Client: The target is a nucleotide kinase, or one domain of it, with this sequence: MENKYEYVNHPSHYTAGGVEAIDVIEAWDLNFNLGSVVKYISRAGKKPSGSLDKDHKQLEDLKKALWYMNREVERLAKLVDKSK
The starting antibody Fv is: VH: EVQLVESGGNLVQPGGSLRLSCEVSGFDFSGDDTSWVRQAPGQGLEWLSIIHPENYTYYAESVKDRFTISRPDSKNTLYLQMNSLRAEDTGTYFCARELFTFDDYDVVWGQGTTVTVSS VL: DIQMTQSPSSLSASVGDRVTITCQASQDISKFLNWYQQKPGKAPKLLIYGASSLETGVSSKFSGSGSGTHFTLTISSLQPEDIATYYCQQILEEPWSFGGGTKVEIK

Folding the sequences together gives this model.
Amino acid sequence: MENKYEYVNHPSHYTAGGVEAIDVIEAWDLNFNLGSVVKYISRAGKKPSGSLDKDHKQLEDLKKALWYMNREVERLAKLVDKSK
Amino acid sequence: EVQLVESGGNLVQPGGSLRLSCEVSGFDFSGDDTSWVRQAPGQGLEWLSIIHPENYTYYAESVKDRFTISRPDSKNTLYLQMNSLRAEDTGTYFCARELFTFDDYDVVWGQGTTVTVSS
Amino acid sequence: DIQMTQSPSSLSASVGDRVTITCQASQDISKFLNWYQQKPGKAPKLLIYGASSLETGVSSKFSGSGSGTHFTLTISSLQPEDIATYYCQQILEEPWSFGGGTKVEIK
Repeated sequence: MENKYEYVNHPSHYTAGGVEAIDVIEAWDLNFNLGSVVKYISRAGKKPSGSLDKDHKQLEDLKKALWYMNREVERLAKLVDKSK
Repeated sequence: EVQLVESGGNLVQPGGSLRLSCEVSGFDFSGDDTSWVRQAPGQGLEWLSIIHPENYTYYAESVKDRFTISRPDSKNTLYLQMNSLRAEDTGTYFCARELFTFDDYDVVWGQGTTVTVSS
Repeated sequence: DIQMTQSPSSLSASVGDRVTITCQASQDISKFLNWYQQKPGKAPKLLIYGASSLETGVSSKFSGSGSGTHFTLTISSLQPEDIATYYCQQILEEPWSFGGGTKVEIK
């Protein structure tokens, strides 16, 4: 699957400990799906916990990461099936 | 409550330009996906573009290089800039907020704004 | 790109009838399939997501089934308020393609 997505260089910080999510994505040469997983994990790790509204938002970010992880799994599963 | 309201639809001549606006409320605009979808009169739905968090964008081939989706961080507004308009761009344009989660999917649509491209 | 072929393009049925609409994907989309209802002059309304999961607030007369390439939307007992056009949509791979629609009418 070719990369069809464009990144517009208007950075907002999915930053944890002085590392931006985009730095990880570029350093690890991640595709769009895996890059999205890293972005949502970074967002979830920064949200304060301990209130119901904030816990719901953290859970939502984790579920968004799972969506993109699942989509990548399905993409790869189709490729593995074709190669056998 | 999630709400989306489109505006900016108008009558324009072929080759012209138009910018559609979608005012949003009730959700984390910077953290959610938002899309434009159109429908020609009497025809089906055609997905056009999506903007993801961090302004990652994708365009359907039919509008690539002519349309630009954007959402400035300081506003609760999604835009669709349409250039080099053609008669086949005539239709109702909807904005939508899409929520992709592992065990759920949801979408909220605006009511649409009408664009007519005619000589 | 993934094409979605929807059938029939239109149908006419009596009040109380069971109605079935089908959608075929040009390649395996697993369960990444939505169903929408659209009434004239209105935005589409999500009915089913994930091929078979009923959206909150949607009547249980609607049901979806299928996986892979063949999907079905069923209306268990057709009523006048169900007059609309129904669309499937795949969301595995951009562009999110829609089927051509099925216009449902009452005889």
What is the site like?

Consultant: It is largely helical, with aromatic F32, W67 and Y68 among basic residues such as K39, R43, K63, K64 and R71. Numbering is sequential along each chain, and residues without a heavy-chain or light-chain label belong to the target. Every structure and every verdict on binding is computed, not measured.

Client: How does the first round go, with heavy-chain G31M/H52L/F100I/D103Y?

Consultant: It ranks lower than the start, which remains the baseline. The swaps remove the heavy-chain H52 hydrogen bond to Y68, the heavy-chain D103 salt bridge to K63 and a ring that rests on W67. Any of these losses could matter, but the variant cannot be placed reliably.

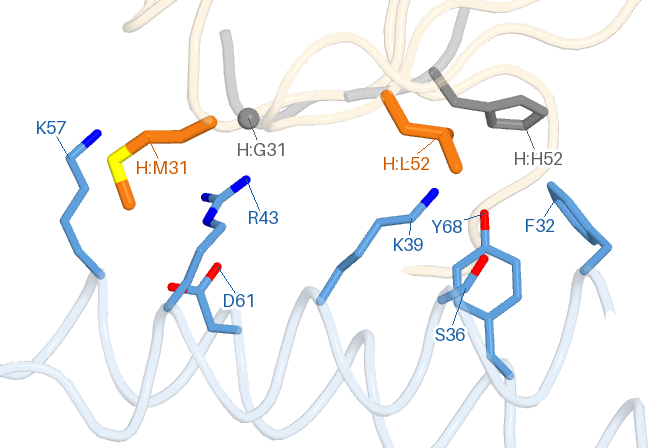
Heavy-chain G31M/H52L is shown near F32, R43 and Y68, with old side chains gray, new ones orange and target residues blue. Here and below, any dashes link polar atoms that lie close in one sampled model; the text follows the consensus of the predictions, so the two can differ.

Client: What about heavy-chain N55Q?

Consultant: It is predicted to be neutral and is not kept. In CDR-H2, asparagine only grazes the target, while glutamine lies against I25, S36 and K39 and hydrogen-bonds to S36 and the V8 backbone. The extra contacts bring no evident advantage.

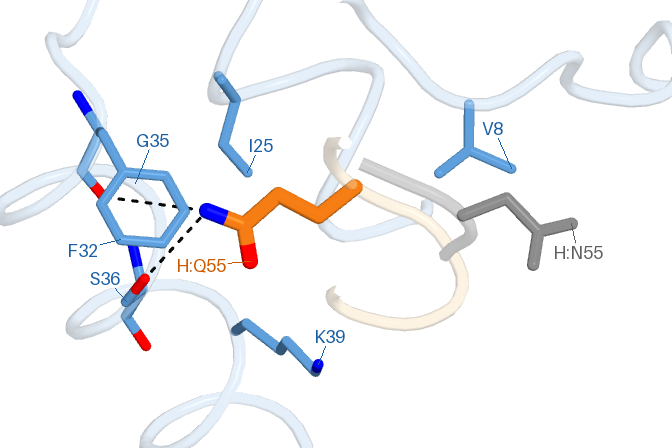
Heavy-chain N55Q appears with V8, I25, S36 and K39.

Client: And heavy-chain D32Y/T57Y/F100Y?

Consultant: Predicted binding is reduced. In the baseline, these positions respectively pair with K64, bond to the E6 backbone and touch W67. Giving up the salt bridge may cost more than escaping nearby E60 gains, though there is no dependable pose to check.

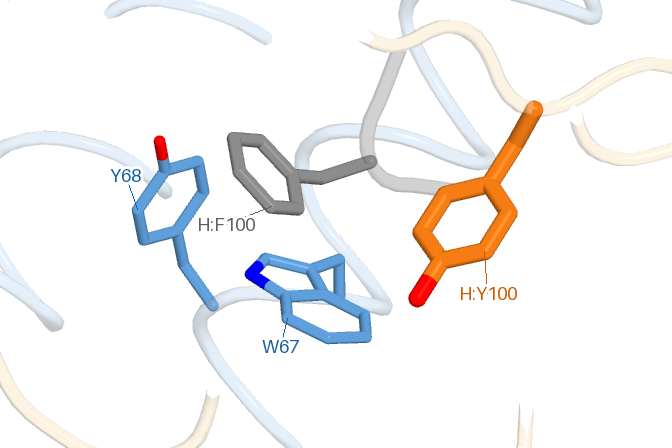
Heavy-chain F100Y is drawn beside W67 and Y68.

Client: What happens with heavy-chain Y58S/F100D plus light-chain L92T?

Consultant: They are predicted to be damaging. The heavy chain gives up rings that contact K4, Y5 and W67, while the light-chain swap alters a residue whose backbone bonds to R71. Aspartate seems a poor partner for W67, but the new geometry is uncertain.

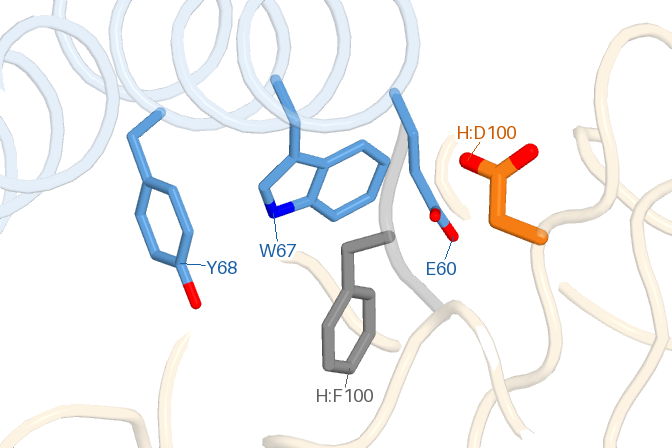
Heavy-chain F100D is shown with E60, W67 and Y68.

Client: How about light-chain E94F alone?

Consultant: Predicted binding is essentially unchanged, so the baseline stays. This CDR-L3 position trades a salt bridge with R71 and hydrogen bonds to K4 and Y5 for contact with target F32. The pose shifts, and gains and losses plausibly cancel.

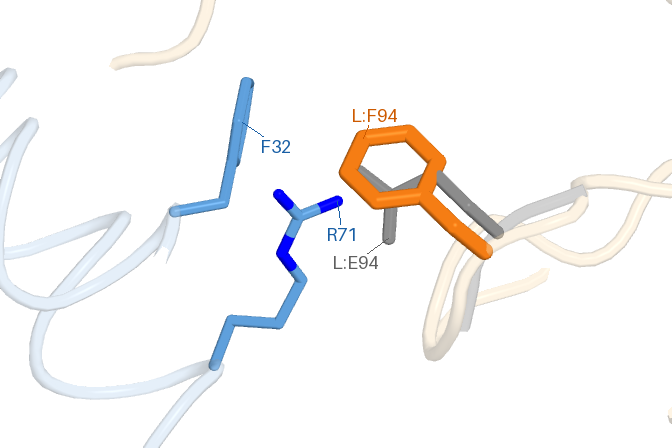
Light-chain E94F appears beside target F32 and R71.

Client: And heavy-chain S30H/Y56H/Y58K with light-chain F32E?

Consultant: That combination ranks lower and has no trustworthy pose. It replaces both CDR-H2 tyrosines that lie against the target, along with the light-chain ring spanning W67, R71 and E74. Lysine near K4 and glutamate near E74 may also be repelled.

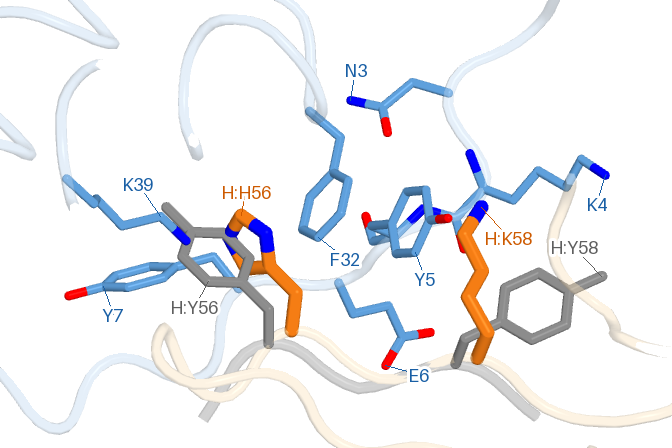
Heavy-chain Y56H/Y58K is drawn with K4, Y5, Y7, F32 and K39.

Client: What of heavy-chain H52N/Y56Q with light-chain W96F?

Consultant: It ranks far higher and becomes the baseline. The pose shifts, and heavy-chain N52 hydrogen-bonds to S36, whereas histidine bonds to Y68. Heavy-chain Q56 leaves Y7 and K39, meets I25 and bonds to the backbone of L30 and N31. Light-chain F96 settles against R71, which tryptophan only brushes, and heavy-chain D33 and I50 close in on target F32. Amides seem well suited to the polar groups around that ring, but no swap can take sole credit.

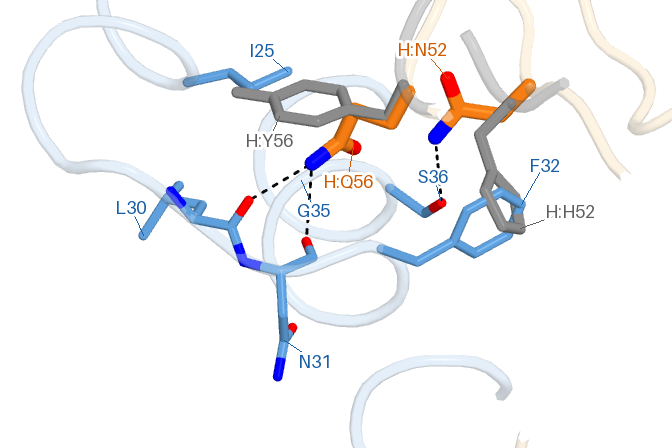
Heavy-chain H52N/Y56Q is shown with I25, L30, N31, F32 and S36.

Client: How does heavy-chain N52W/Y105D with light-chain D28T compare?

Consultant: It is predicted to be strongly deleterious. The replaced residues respectively bond to S36, touch W67 and form a salt bridge with K78. Tryptophan may be too bulky beside S36, although the model is too uncertain to confirm that.

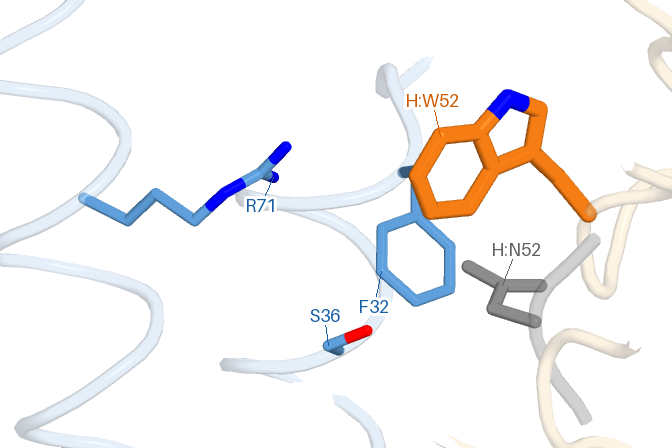
Heavy-chain N52W appears with F32, S36 and R71.

Client: And heavy-chain S30F/G31F/E54D?

Consultant: Predicted binding is sharply reduced, with no reliable placement. In the baseline, heavy-chain E54 reaches both K39 and the I22 backbone, which a shorter acid might not manage. A ring replacing heavy-chain G31 might also disturb its backbone bond to Y40.

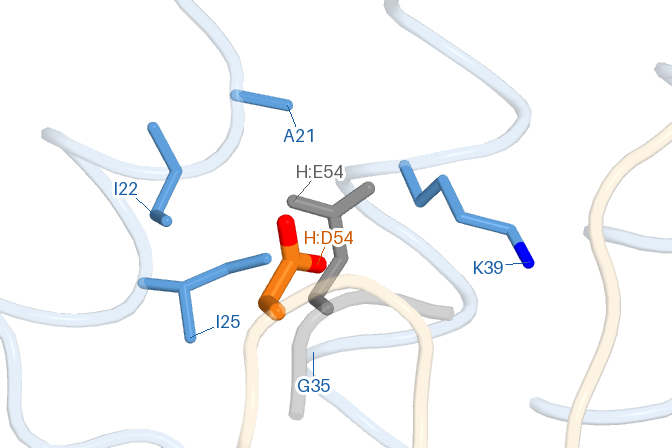
Heavy-chain E54D is drawn near I22, I25 and K39.

Client: What does heavy-chain E98D do?

Consultant: It ranks far lower. This CDR-H3 glutamate has no consistent target contact and the variant has no clear pose, so contacts do not explain the result. Perhaps its full length supports the loop's shape.

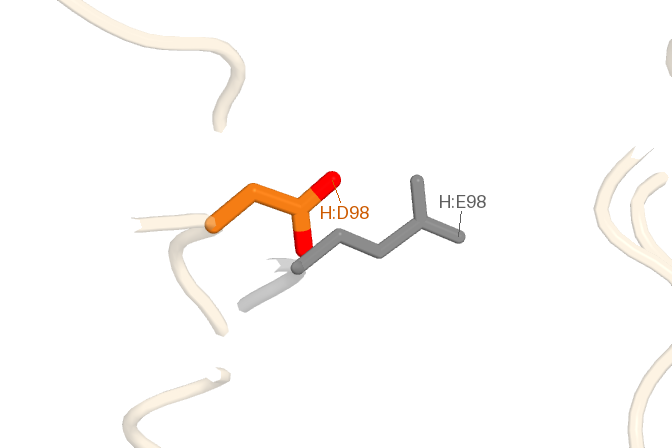
Heavy-chain E98D is shown with no target residue close enough to draw.

Client: What about light-chain E94F on this baseline?

Consultant: Here it is predicted to be beneficial, and it carries forward. Glutamate now merely skims target F32, while phenylalanine packs against it. In the earlier round this swap sacrifices a salt bridge and hydrogen bonds; in this pose there is apparently little to lose.

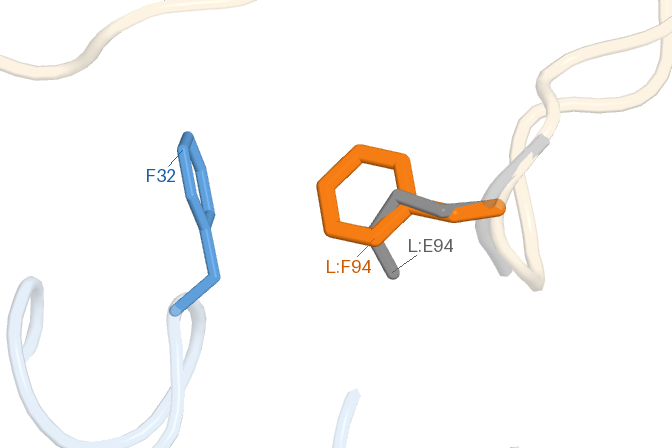
Light-chain E94F is drawn beside target F32.

Client: And heavy-chain P53V?

Consultant: It is predicted to be tolerated, without gain, and is not kept. Valine makes fuller contact with K39 and Y40 than proline, but heavy-chain G31 loses its backbone bond to Y40, possibly offsetting that.

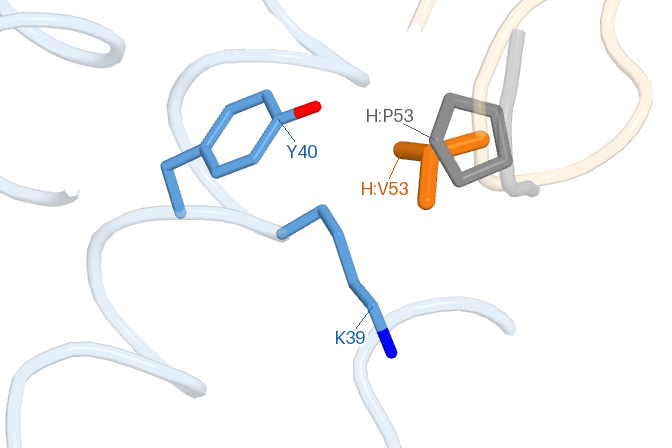
Heavy-chain P53V appears with K39 and Y40.

Client: How does heavy-chain D32V fare with light-chain I91M/E93Y/F94Y?

Consultant: It is predicted to destabilize the complex greatly. Valine cannot keep the salt bridge to K64, and the light-chain swaps alter residues resting on W67, R75 and target F32. Without a credible pose, the cause stays open.

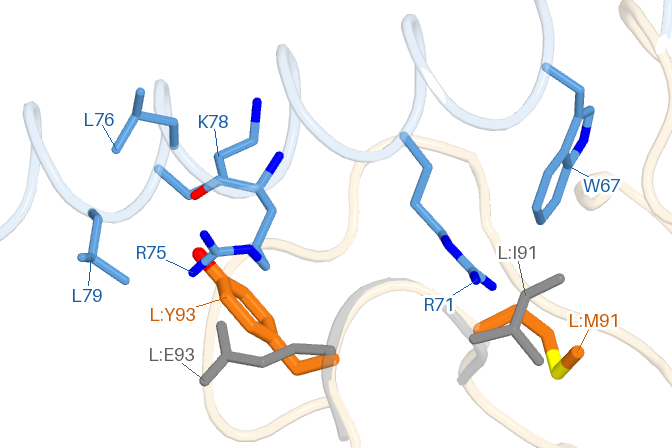
Light-chain I91M/E93Y is shown with W67, R71, R75 and K78.

Client: What about heavy-chain G31D/E54A/F102E?

Consultant: Predicted binding is improved, making this the baseline. Heavy-chain D31 keeps the backbone bond to Y40, adds one to K64 and forms a salt bridge with R43. Heavy-chain E102 bonds to N70 and the K63 backbone and touches L66, where phenylalanine hardly engages. Heavy-chain A54 still touches K39 but loses the salt bridge and the bond to I22, a cost the new polar contacts may outweigh.

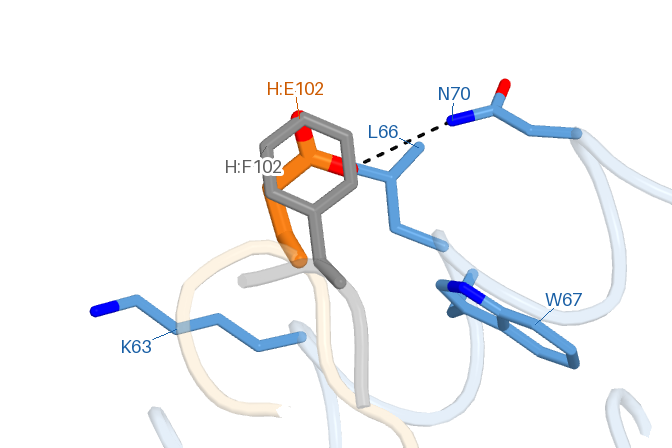
Heavy-chain F102E is drawn with K63, L66, W67 and N70.

Client: And heavy-chain S30P/D31N with light-chain F32D?

Consultant: That ranks much lower. The backbone bond from heavy-chain S30 to R43 disappears, and heavy-chain N31 still hydrogen-bonds to R43 but lacks the charge for a salt bridge. Light-chain D32 replaces packing on R71 and E74 with a negative charge beside E74. All three could contribute.

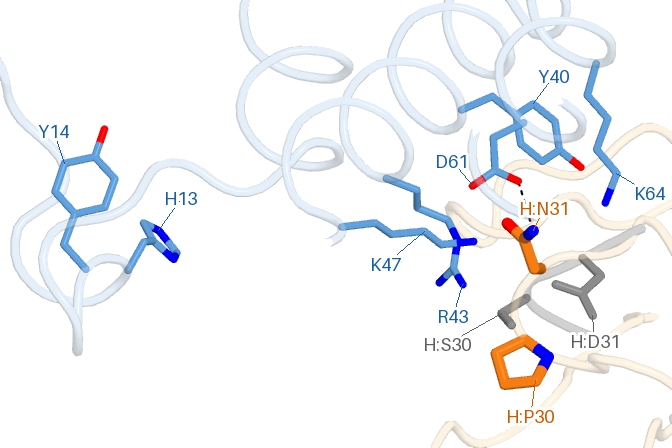
Heavy-chain S30P/D31N appears with Y40, R43, D61 and K64.

Client: What comes of heavy-chain S30F/T101D/Y105F?

Consultant: The set is predicted to be neutral, so the baseline holds. Each position keeps its role: a backbone bond to R43, contact with K63 and K64, and a ring against W67. These contacts seem to allow some variety in side chain.

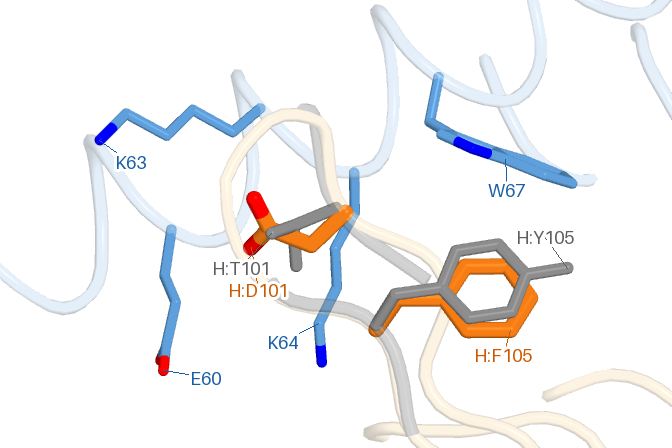
Heavy-chain T101D/Y105F is shown with E60, K63, K64 and W67.

Client: How about heavy-chain P53V/Y58E/L99K/T101V?

Consultant: It is predicted to be advantageous, and all four swaps are kept. Heavy-chain K99 forms a salt bridge with E60 and lies against K64, while heavy-chain E58 touches target F32; neither predecessor has a lasting contact. The valines preserve existing packing, though heavy-chain E102 loses its K63 and L66 contacts. Pairing with E60 is an appealing explanation, but this round does not isolate it.

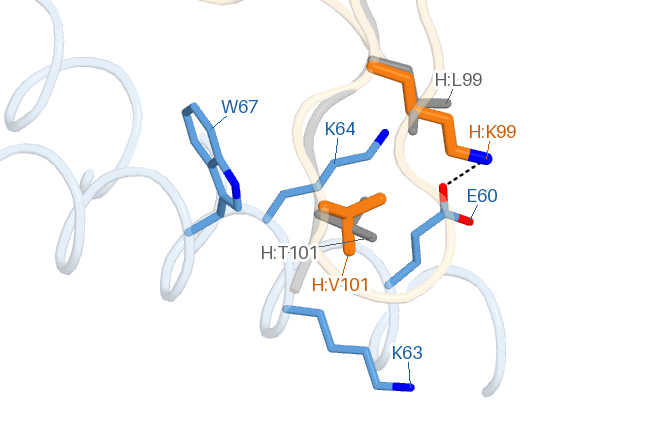
Heavy-chain L99K/T101V is drawn with E60, K63, K64 and W67.

Client: And heavy-chain K99P?

Consultant: Predicted binding is reduced, so lysine stays. Proline loses both E60 and K64, and nearby CDR-H3 contacts with W67 and Y68 also go. That supports a role for the lysine, although proline may additionally distort the loop.

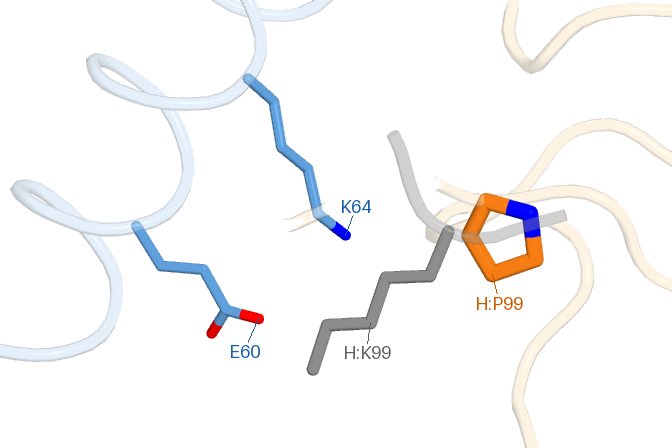
Heavy-chain K99P appears beside E60 and K64.

Client: Which design ranks highest overall?

Consultant: The one carrying heavy-chain G31D/H52N/P53V/E54A/Y56Q/Y58E/L99K/T101V/F102E and light-chain E94F/W96F. It ranks far higher than the start, with a confidently modelled interface. Its sequence is: VH: EVQLVESGGNLVQPGGSLRLSCEVSGFDFSDDDTSWVRQAPGQGLEWLSIINVANQTEYAESVKDRFTISRPDSKNTLYLQMNSLRAEDTGTYFCAREKFVEDDYDVVWGQGTTVTVSS VL: DIQMTQSPSSLSASVGDRVTITCQASQDISKFLNWYQQKPGKAPKLLIYGASSLETGVSSKFSGSGSGTHFTLTISSLQPEDIATYYCQQILEFPFSFGGGTKVEIK

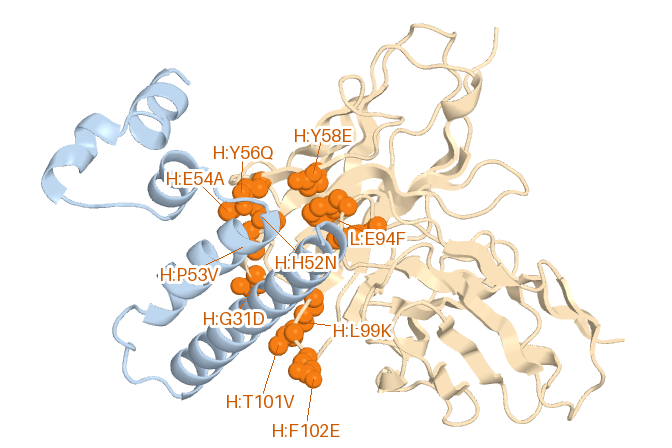
The whole final complex is shown with the target pale blue, the binder pale orange and side chains that differ from the start as orange spheres.

Client: So what does this target want from a binder?

Consultant: The predictions favor charges matched to their local partners. Acids at heavy-chain 31, 32 and 103 meet R43, K64 and K63, light-chain D28 meets K78, and heavy-chain K99 answers the acidic E60.

Around target F32, they favor amides at heavy-chain 52 and 56, which bond to S36 and the target backbone, with hydrophobic cover from heavy-chain I50 and light-chain F94. Along the helix bearing W67, Y68 and R71, they favor aromatic rings at heavy-chain 100 and 105 and light-chain 32 and 96.

Single swaps argue against shortening heavy-chain E98 or putting proline at heavy-chain 99. Combined swaps suggest, less firmly, avoiding bulk at heavy-chain 31 and 52, removal of the heavy-chain D32 charge, and acids in place of the rings facing W67 or E74. A neutral swap can also deserve another look once the pose changes, as light-chain E94F shows.